The target is an L,D-TPase catalytic domain-containing protein from an Anaerolineaceae bacterium. The site comprises the strands near its N-terminus, a short helix and neighbouring loops.

Target sequence: MTEIEYHVQAIHLRFIQPEEFEPISPEVNPSDKRIDVSIALQTLTAYENDRVVLKTKVSTGIPDRRNIPGLISTNTPTGEFHVYSKMPSKHMGDGQLTSDLEAYKLPGVPWTTFFAPNGVAFHGTYWHDNFGMMMSHGCVNMRTEEAKWIFRWTTPVSAPEIWEQTGYGTLVIVK

Starting minibinder, 64 residues: MVELIPRDGWVTIKITIDEDEDEVVVKEKDGLTNLSVRLKDGLLVRIQHRPDGTVLFAAIINLQ

Predicted complex (target, then binder):
Amino acid sequence: MTEIEYHVQAIHLRFIQPEEFEPISPEVNPSDKRIDVSIALQTLTAYENDRVVLKTKVSTGIPDRRNIPGLISTNTPTGEFHVYSKMPSKHMGDGQLTSDLEAYKLPGVPWTTFFAPNGVAFHGTYWHDNFGMMMSHGCVNMRTEEAKWIFRWTTPVSAPEIWEQTGYGTLVIVK
Amino acid sequence: MVELIPRDGWVTIKITIDEDEDEVVVKEKDGLTNLSVRLKDGLLVRIQHRPDGTVLFAAIINLQ
Repeated sequence: MTEIEYHVQAIHLRFIQPEEFEPISPEVNPSDKRIDVSIALQTLTAYENDRVVLKTKVSTGIPDRRNIPGLISTNTPTGEFHVYSKMPSKHMGDGQLTSDLEAYKLPGVPWTTFFAPNGVAFHGTYWHDNFGMMMSHGCVNMRTEEAKWIFRWTTPVSAPEIWEQTGYGTLVIVK
Repeated sequence: MVELIPRDGWVTIKITIDEDEDEVVVKEKDGLTNLSVRLKDGLLVRIQHRPDGTVLFAAIINLQ
């Protein structure tokens, strides 16, 4: 018998049910799934072929027209991307994936699906006095239930025992 | 066995591991320690902490 003990803030402890990892539309060919993000409209639209399966408002990166050497822009990058990693919870802003002058720190960011360089991801947003108020520093902020939907709908498929699922995944087009 | 003890906005997570029946996986990634404990009863405990022991995230998942 080995005993170990951890102390965690209650707000950073999550109870997760296995069905929250069940894939959505797993019968749809992965290459037929696409996410379109409109920065101008602040919308995300998910497609299965030509059919809209989710359309919702999101919050993208705060516009940053500065080009300061050594700093990562807060802009959400435009272009064609693919999901490459996902995790059910991610500590953000601590210098691993996003580090800049305007970086923020958000422990336990739920349902994170990475698609672009420098740690840019779709993720949930929880209400906190400390950090739940700001627009992103490049990420696409979503309502937590919708970020969970994206996590479950996109490929690669993840599972409860996997900390970080990597792999070449769902097409993401940011305009 | 997992015991949760709430106190003033914190939770103490006490994990009693049976080395013969429970599974423990530790992975280091991006400067963080990722601990996963799968208990015989189907409970999965996941802890992400800094090298100094500061817990950033904890999850308890009932795998059935």

The binder's second strand pairs with the target backbone from Thr2 to Val8, and its sixth strand does so from His12 to Ile16. All structures and all shifts in binding described here come from computation, not from measurement.

Step 1 mutates binder leucine 4 to phenylalanine, and predicted affinity rises. Both side chains rest against target Phe15, so the benefit may come from pairing two aromatic rings. Elsewhere, binder Phe57 and Ala59 gain contact with target His91 and Trp163 respectively, while binder Arg46 loses a hydrogen bond. The variant becomes the current lead.

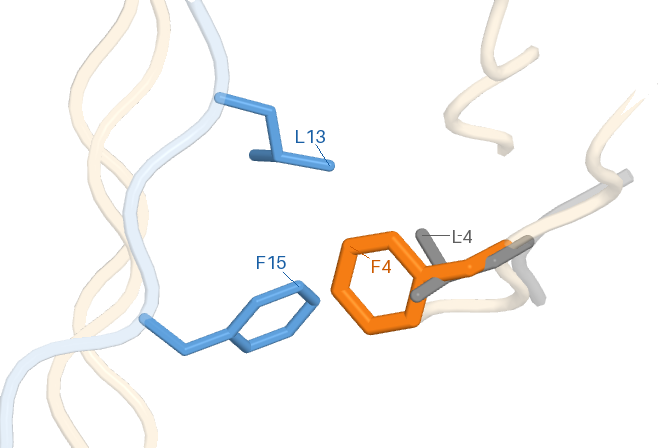
Binder leucine 4 (gray) to phenylalanine (orange), with target Leu13 and Phe15 in blue. Each close-up shows one of several predicted models, with close polar atoms joined by dashes; some don't hold up in repeat predictions, and the text doesn't count them.

Step 2, isoleucine 60 to methionine, comes out far behind in the prediction. Binder Ile60 lies against target Leu13 and Phe15 while its backbone hydrogen-bonds to Arg14 and Ile16. The variant cannot be placed reliably, so its contacts are unknown. Flexible methionine may support this strand less well than a beta-branched residue. Ile60 stays.

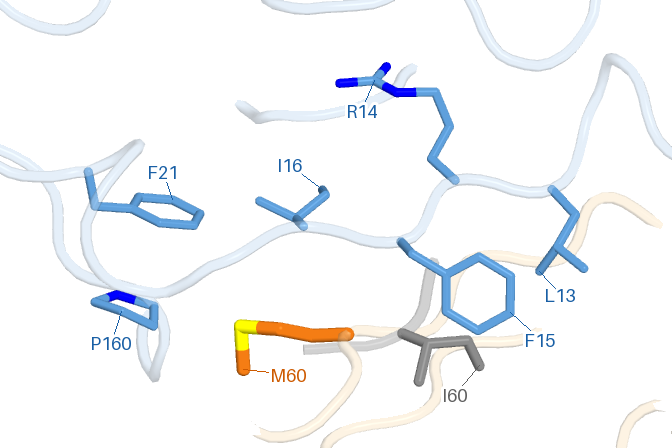
Isoleucine 60 to methionine, overlaid on the earlier pose, with target Leu13, Arg14, Phe15 and Ile16.

Step 3 changes leucine 32 to valine and is inferior by the score. Leucine only grazes target His91 and Asp94, and the shorter valine makes no lasting contact. The salt bridge from binder Lys29 to target Glu164 also disappears, suggesting a partly indirect cost. The mutation is dropped.

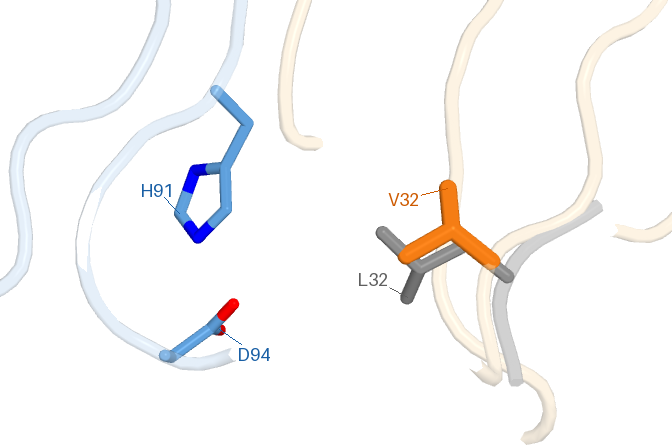
Leucine 32 to valine, near target His91 and Asp94.

Step 4 combines phenylalanine 57 to tryptophan with alanine 59 to histidine, and the pair is predicted to strengthen binding. On the sixth strand, Trp57 retains target Ser89, Gly108 and Trp163 but gives up His12, Lys90 and His91. Where alanine touches only target Trp163, histidine hydrogen-bonds to Arg14 and Ser89 and lies against Ile16 and Pro88. These polar contacts may help, though the step does not separate the two mutations. Both enter the current lead.

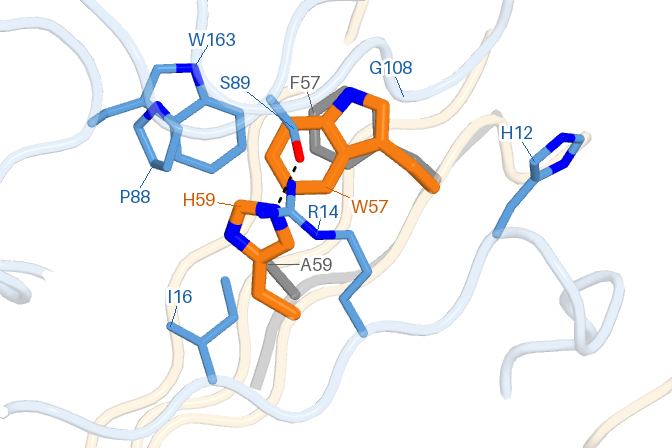
Phenylalanine 57 to tryptophan and alanine 59 to histidine, with target Arg14, Ile16, Pro88, Ser89, Gly108 and Trp163.

Step 5, threonine 16 to methionine, leaves predicted affinity about level. Either residue touches target Met1 and Glu3, so the longer side chain finds no new partner at this end of the strand. The current lead keeps threonine.

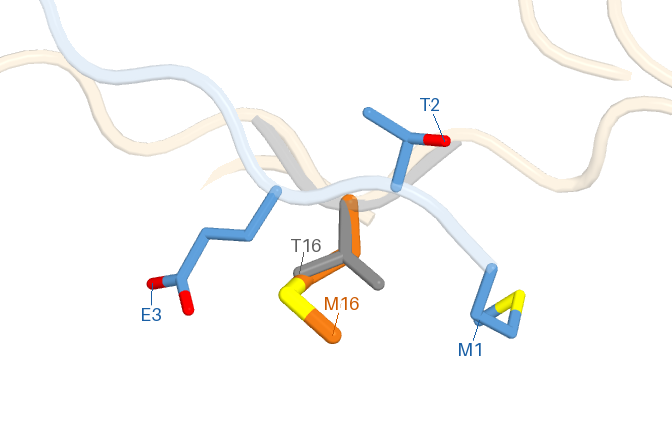
Threonine 16 to methionine, beside target Met1, Thr2 and Glu3.

Step 6 mutates isoleucine 15 to phenylalanine and is superior by the score. The backbone hydrogen bond to target Ile4 persists, while the side chain leaves Ile4 and stays on Tyr6. An aromatic ring plausibly fits that tyrosine better. Binder Trp57 also picks up target His91, and binder Phe4 loses touch with target Phe15. The mutation is carried forward.

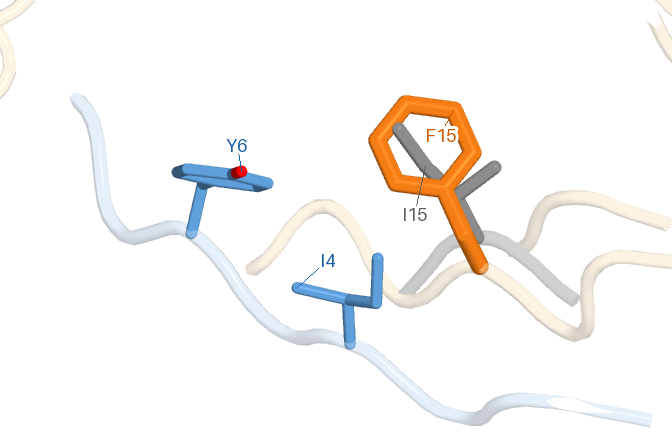
Isoleucine 15 to phenylalanine, with target Ile4 and Tyr6.

In step 7, isoleucine 13 to glycine, predicted affinity falls. Glycine preserves the backbone bond to target Tyr6 but has no side chain to cover Val8, and binder Leu35 and His49 both lose contact with that tyrosine. Lost hydrophobic packing and a more flexible strand are likely causes. Ile13 is retained.

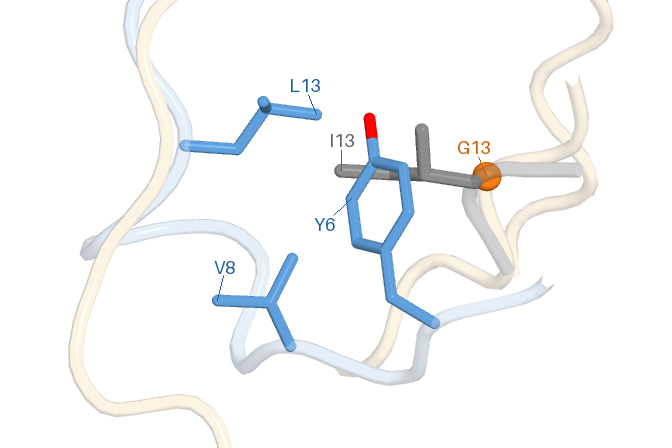
Isoleucine 13 to glycine, with target Tyr6, Val8 and Leu13.

Step 8, leucine 63 to aspartate, is predicted to weaken binding. In the binder's tail, leucine rests on target Pro160. Aspartate gives up that nonpolar contact and brings a negative charge close to target Glu161, where repulsion is expected. The current lead stands.

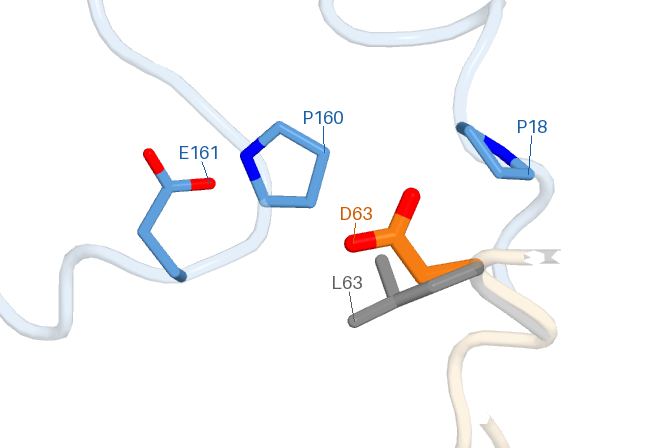
Leucine 63 to aspartate, near target Pro18, Pro160 and Glu161.

Step 9 pairs aspartate 18 to asparagine with isoleucine 60 to valine, and the prediction is essentially unchanged. Binder residue 18 still touches target Met1. Valine loses target Leu13 but keeps Phe15 and the backbone bonds to Arg14 and Ile16. This fits a preference for beta-branching at position 60, although the two mutations could offset each other. Neither is adopted.

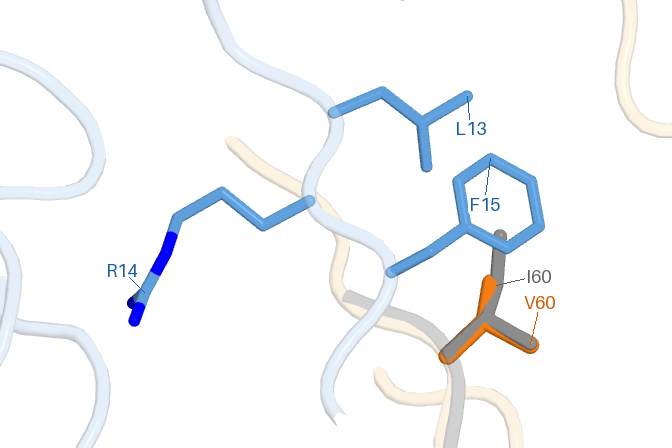
Isoleucine 60 to valine, with target Leu13, Arg14 and Phe15.

Step 10 changes arginine 38 to histidine and roughly ties by the score. Arginine only brushes target Glu161, and histidine has no persistent partner, so a positive charge here seems to contribute little. Arg38 remains.

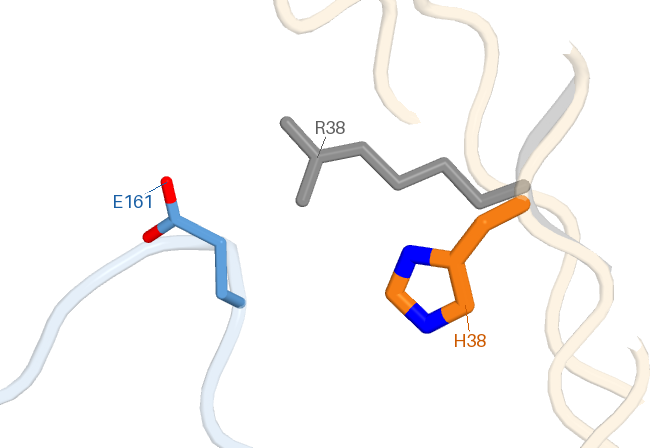
Arginine 38 to histidine, near target Glu161.

Step 11, lysine 29 to tryptophan, comes out behind in the prediction. Lysine forms a salt bridge with target Glu164, whereas the neutral indole merely skims Met87 and Glu164. Binder Phe15 also slips off target Tyr6. Bulk appears to be a poor substitute for the charge pair, and lysine is kept.

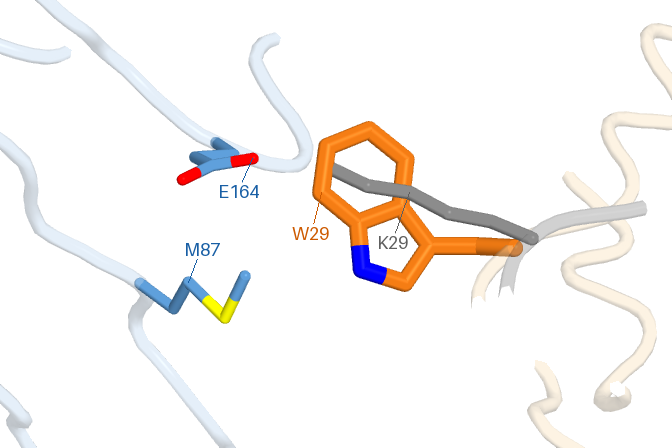
Lysine 29 to tryptophan, with target Met87 and Glu164.

Step 12 mutates histidine 59 to phenylalanine, and predicted affinity drops. The new ring still meets target Arg14, Ile16 and Pro88 and touches Ser89, but it cannot reproduce histidine's hydrogen bond to that serine. With packing so similar, the ring's polarity is probably what matters. His59 stays.

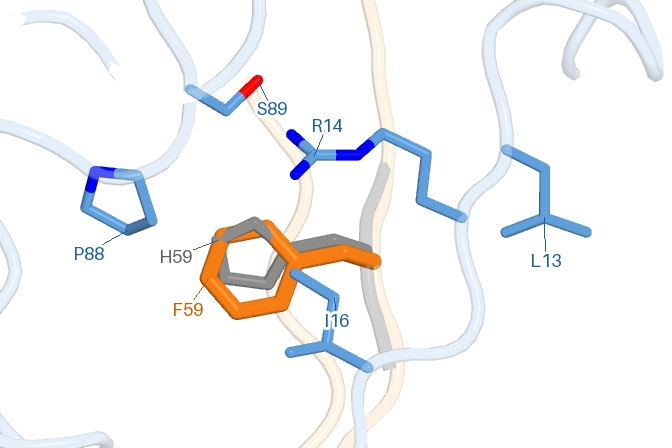
Histidine 59 to phenylalanine, among target Arg14, Ile16, Pro88 and Ser89.

Step 13, valine 11 to proline, is predicted to weaken binding greatly. Valine pairs with the backbone of target Val8 and sits against Ala10 and Leu13. Proline loses that pairing and makes only glancing contact with target Val8, Gln9 and Ala10. With no amide hydrogen and a constrained backbone, it likely disrupts the shared sheet. The variant is set aside.

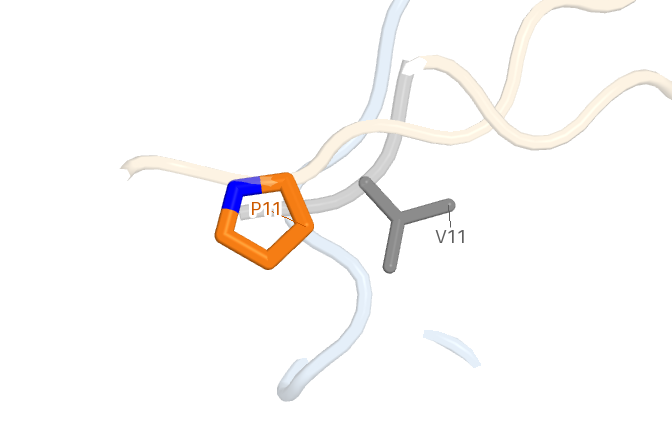
Valine 11 to proline, with the earlier binder superimposed on the new pose.

Step 14 changes tryptophan 57 to serine and is inferior by the score. The indole spans target Ser89, His91, Gly108 and Trp163. Serine hydrogen-bonds to Ser89 and touches Lys90, which apparently does not repay the loss of that broad surface. The current lead retains Trp57.

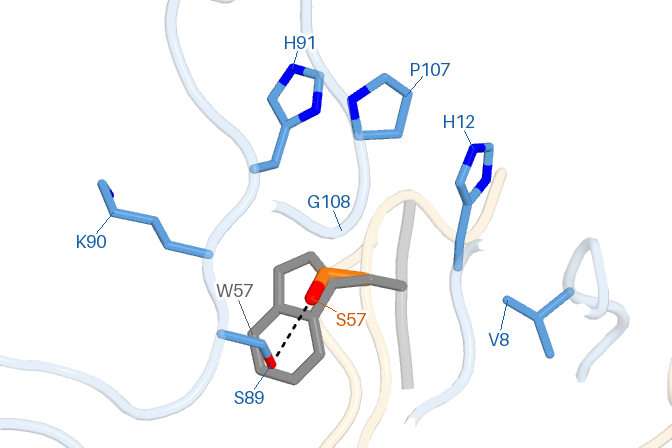
Tryptophan 57 to serine, with target Ser89, Lys90, His91 and Gly108.

With step 15, isoleucine 61 to tyrosine, predicted affinity falls sharply. Isoleucine nestles among target Ile16, Pro18, Phe21 and Pro160. Tyrosine keeps all but Pro18, and binder His59 trades its hydrogen bond to target Ser89 for one to Arg14. The larger, more polar ring may fit this hydrophobic patch poorly, though the contacts do not fully explain so large a loss. The mutation is discarded.

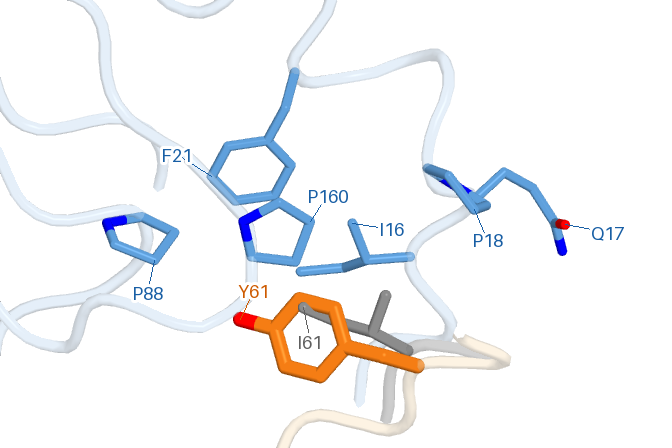
Isoleucine 61 to tyrosine, among target Ile16, Pro18, Phe21 and Pro160.

Step 16, binder phenylalanine 15 to valine, comes out behind in the prediction. The backbone bond to target Ile4 survives, but valine does not reach Tyr6. Phenylalanine thus outranks both isoleucine and valine here, supporting the inference that a ring suits this tyrosine. The current lead is unchanged.

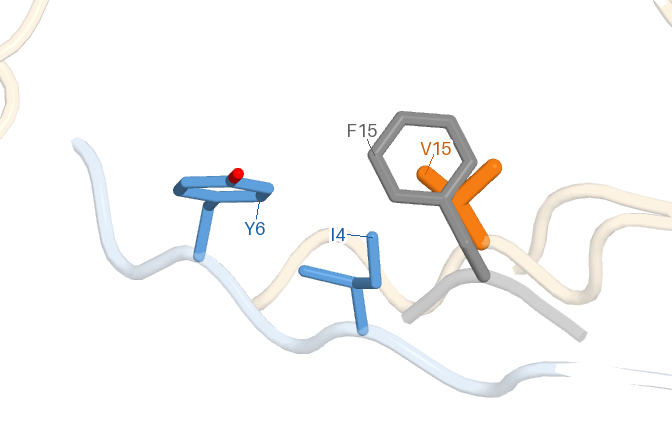
Phenylalanine 15 to valine, with target Ile4 and Tyr6.

Step 17 joins isoleucine 17 to methionine with isoleucine 61 to leucine, and together they are predicted to weaken binding. Methionine holds the backbone bond to target Thr2 but no longer packs against it. Leucine keeps target Ile16 and Pro160 while losing Pro18 and Phe21 on the helix. Either loss could be responsible, and neither mutation is kept.

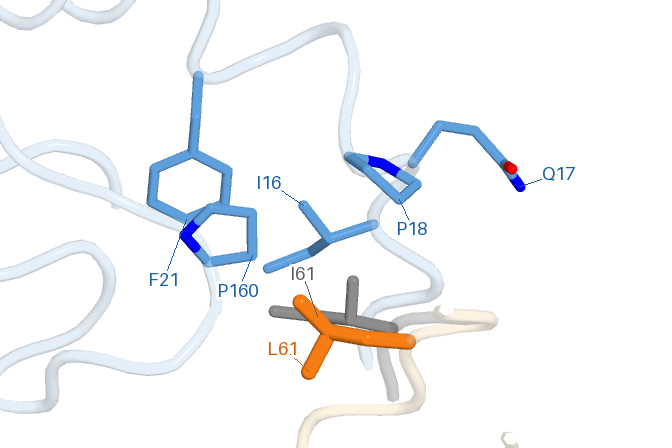
Isoleucine 61 to leucine, with target Ile16, Pro18, Phe21 and Pro160.

Step 18 mutates isoleucine 13 to valine, and predicted affinity falls. Like glycine, valine maintains the backbone bond to target Tyr6 but misses Val8, and here binder Phe15 also loses that tyrosine. Since valine is a good strand former, side-chain reach is the likelier explanation for both results. Isoleucine stays.

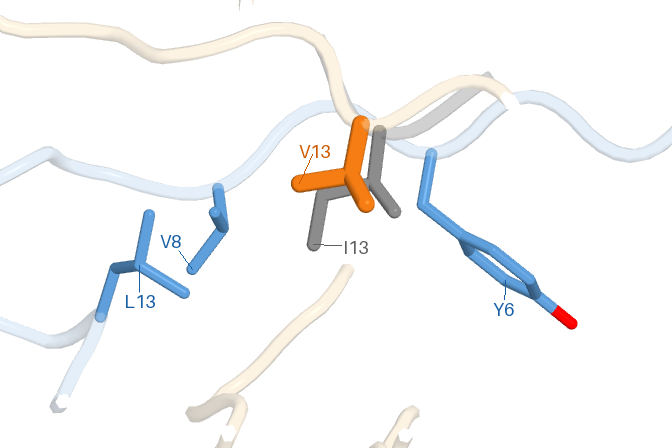
Isoleucine 13 to valine, with target Tyr6, Val8 and Leu13.

The best design overall is the lead from step 6, carrying leucine 4 to phenylalanine, isoleucine 15 to phenylalanine, phenylalanine 57 to tryptophan and alanine 59 to histidine. It comes out far ahead of the start in the prediction, and its interface is modelled with confidence.

Final sequence: MVEFIPRDGWVTIKFTIDEDEDEVVVKEKDGLTNLSVRLKDGLLVRIQHRPDGTVLWAHIINLQ

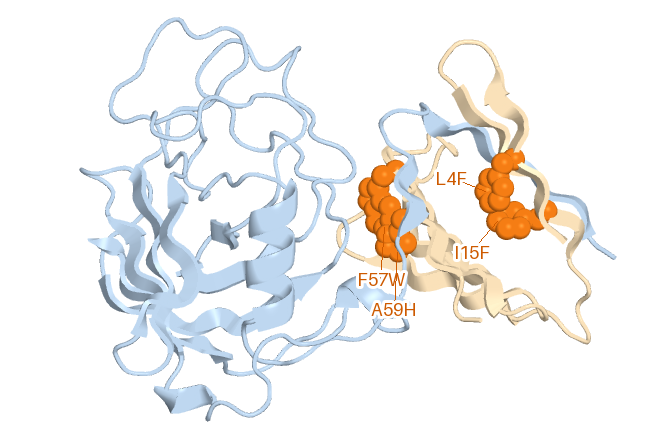
The whole final complex, with the target pale blue, the binder pale orange and the side chains that differ from the start as orange spheres.

Against this target, the predictions favor two binder strands that pair with the target backbone and carry closely fitted side chains. On the second strand, that means Val11 with its backbone free to hydrogen-bond, Ile13 long enough to reach target Val8, and an aromatic ring at position 15 against target Tyr6. On the sixth, it means a large aromatic at 57, a histidine at 59 that can bond to target Ser89, a beta-branched residue at 60, and isoleucine at 61 for the hydrophobic patch by the helix.

Around these strands, the predictions favor a positive charge at binder position 29 for target Glu164 and a nonpolar residue at 63 for target Pro160. Phenylalanine is preferred to leucine at binder position 4, although it has no steady target contact in the final model, and positions 16, 18 and 38 appear tolerant of the mutations tried. The changes to avoid are proline at 11, smaller side chains at 13, 15, 32 or 57, a nonpolar ring at 59, methionine at 60, tyrosine at 61, loss of the salt bridge at 29, and a negative charge beside target Glu161.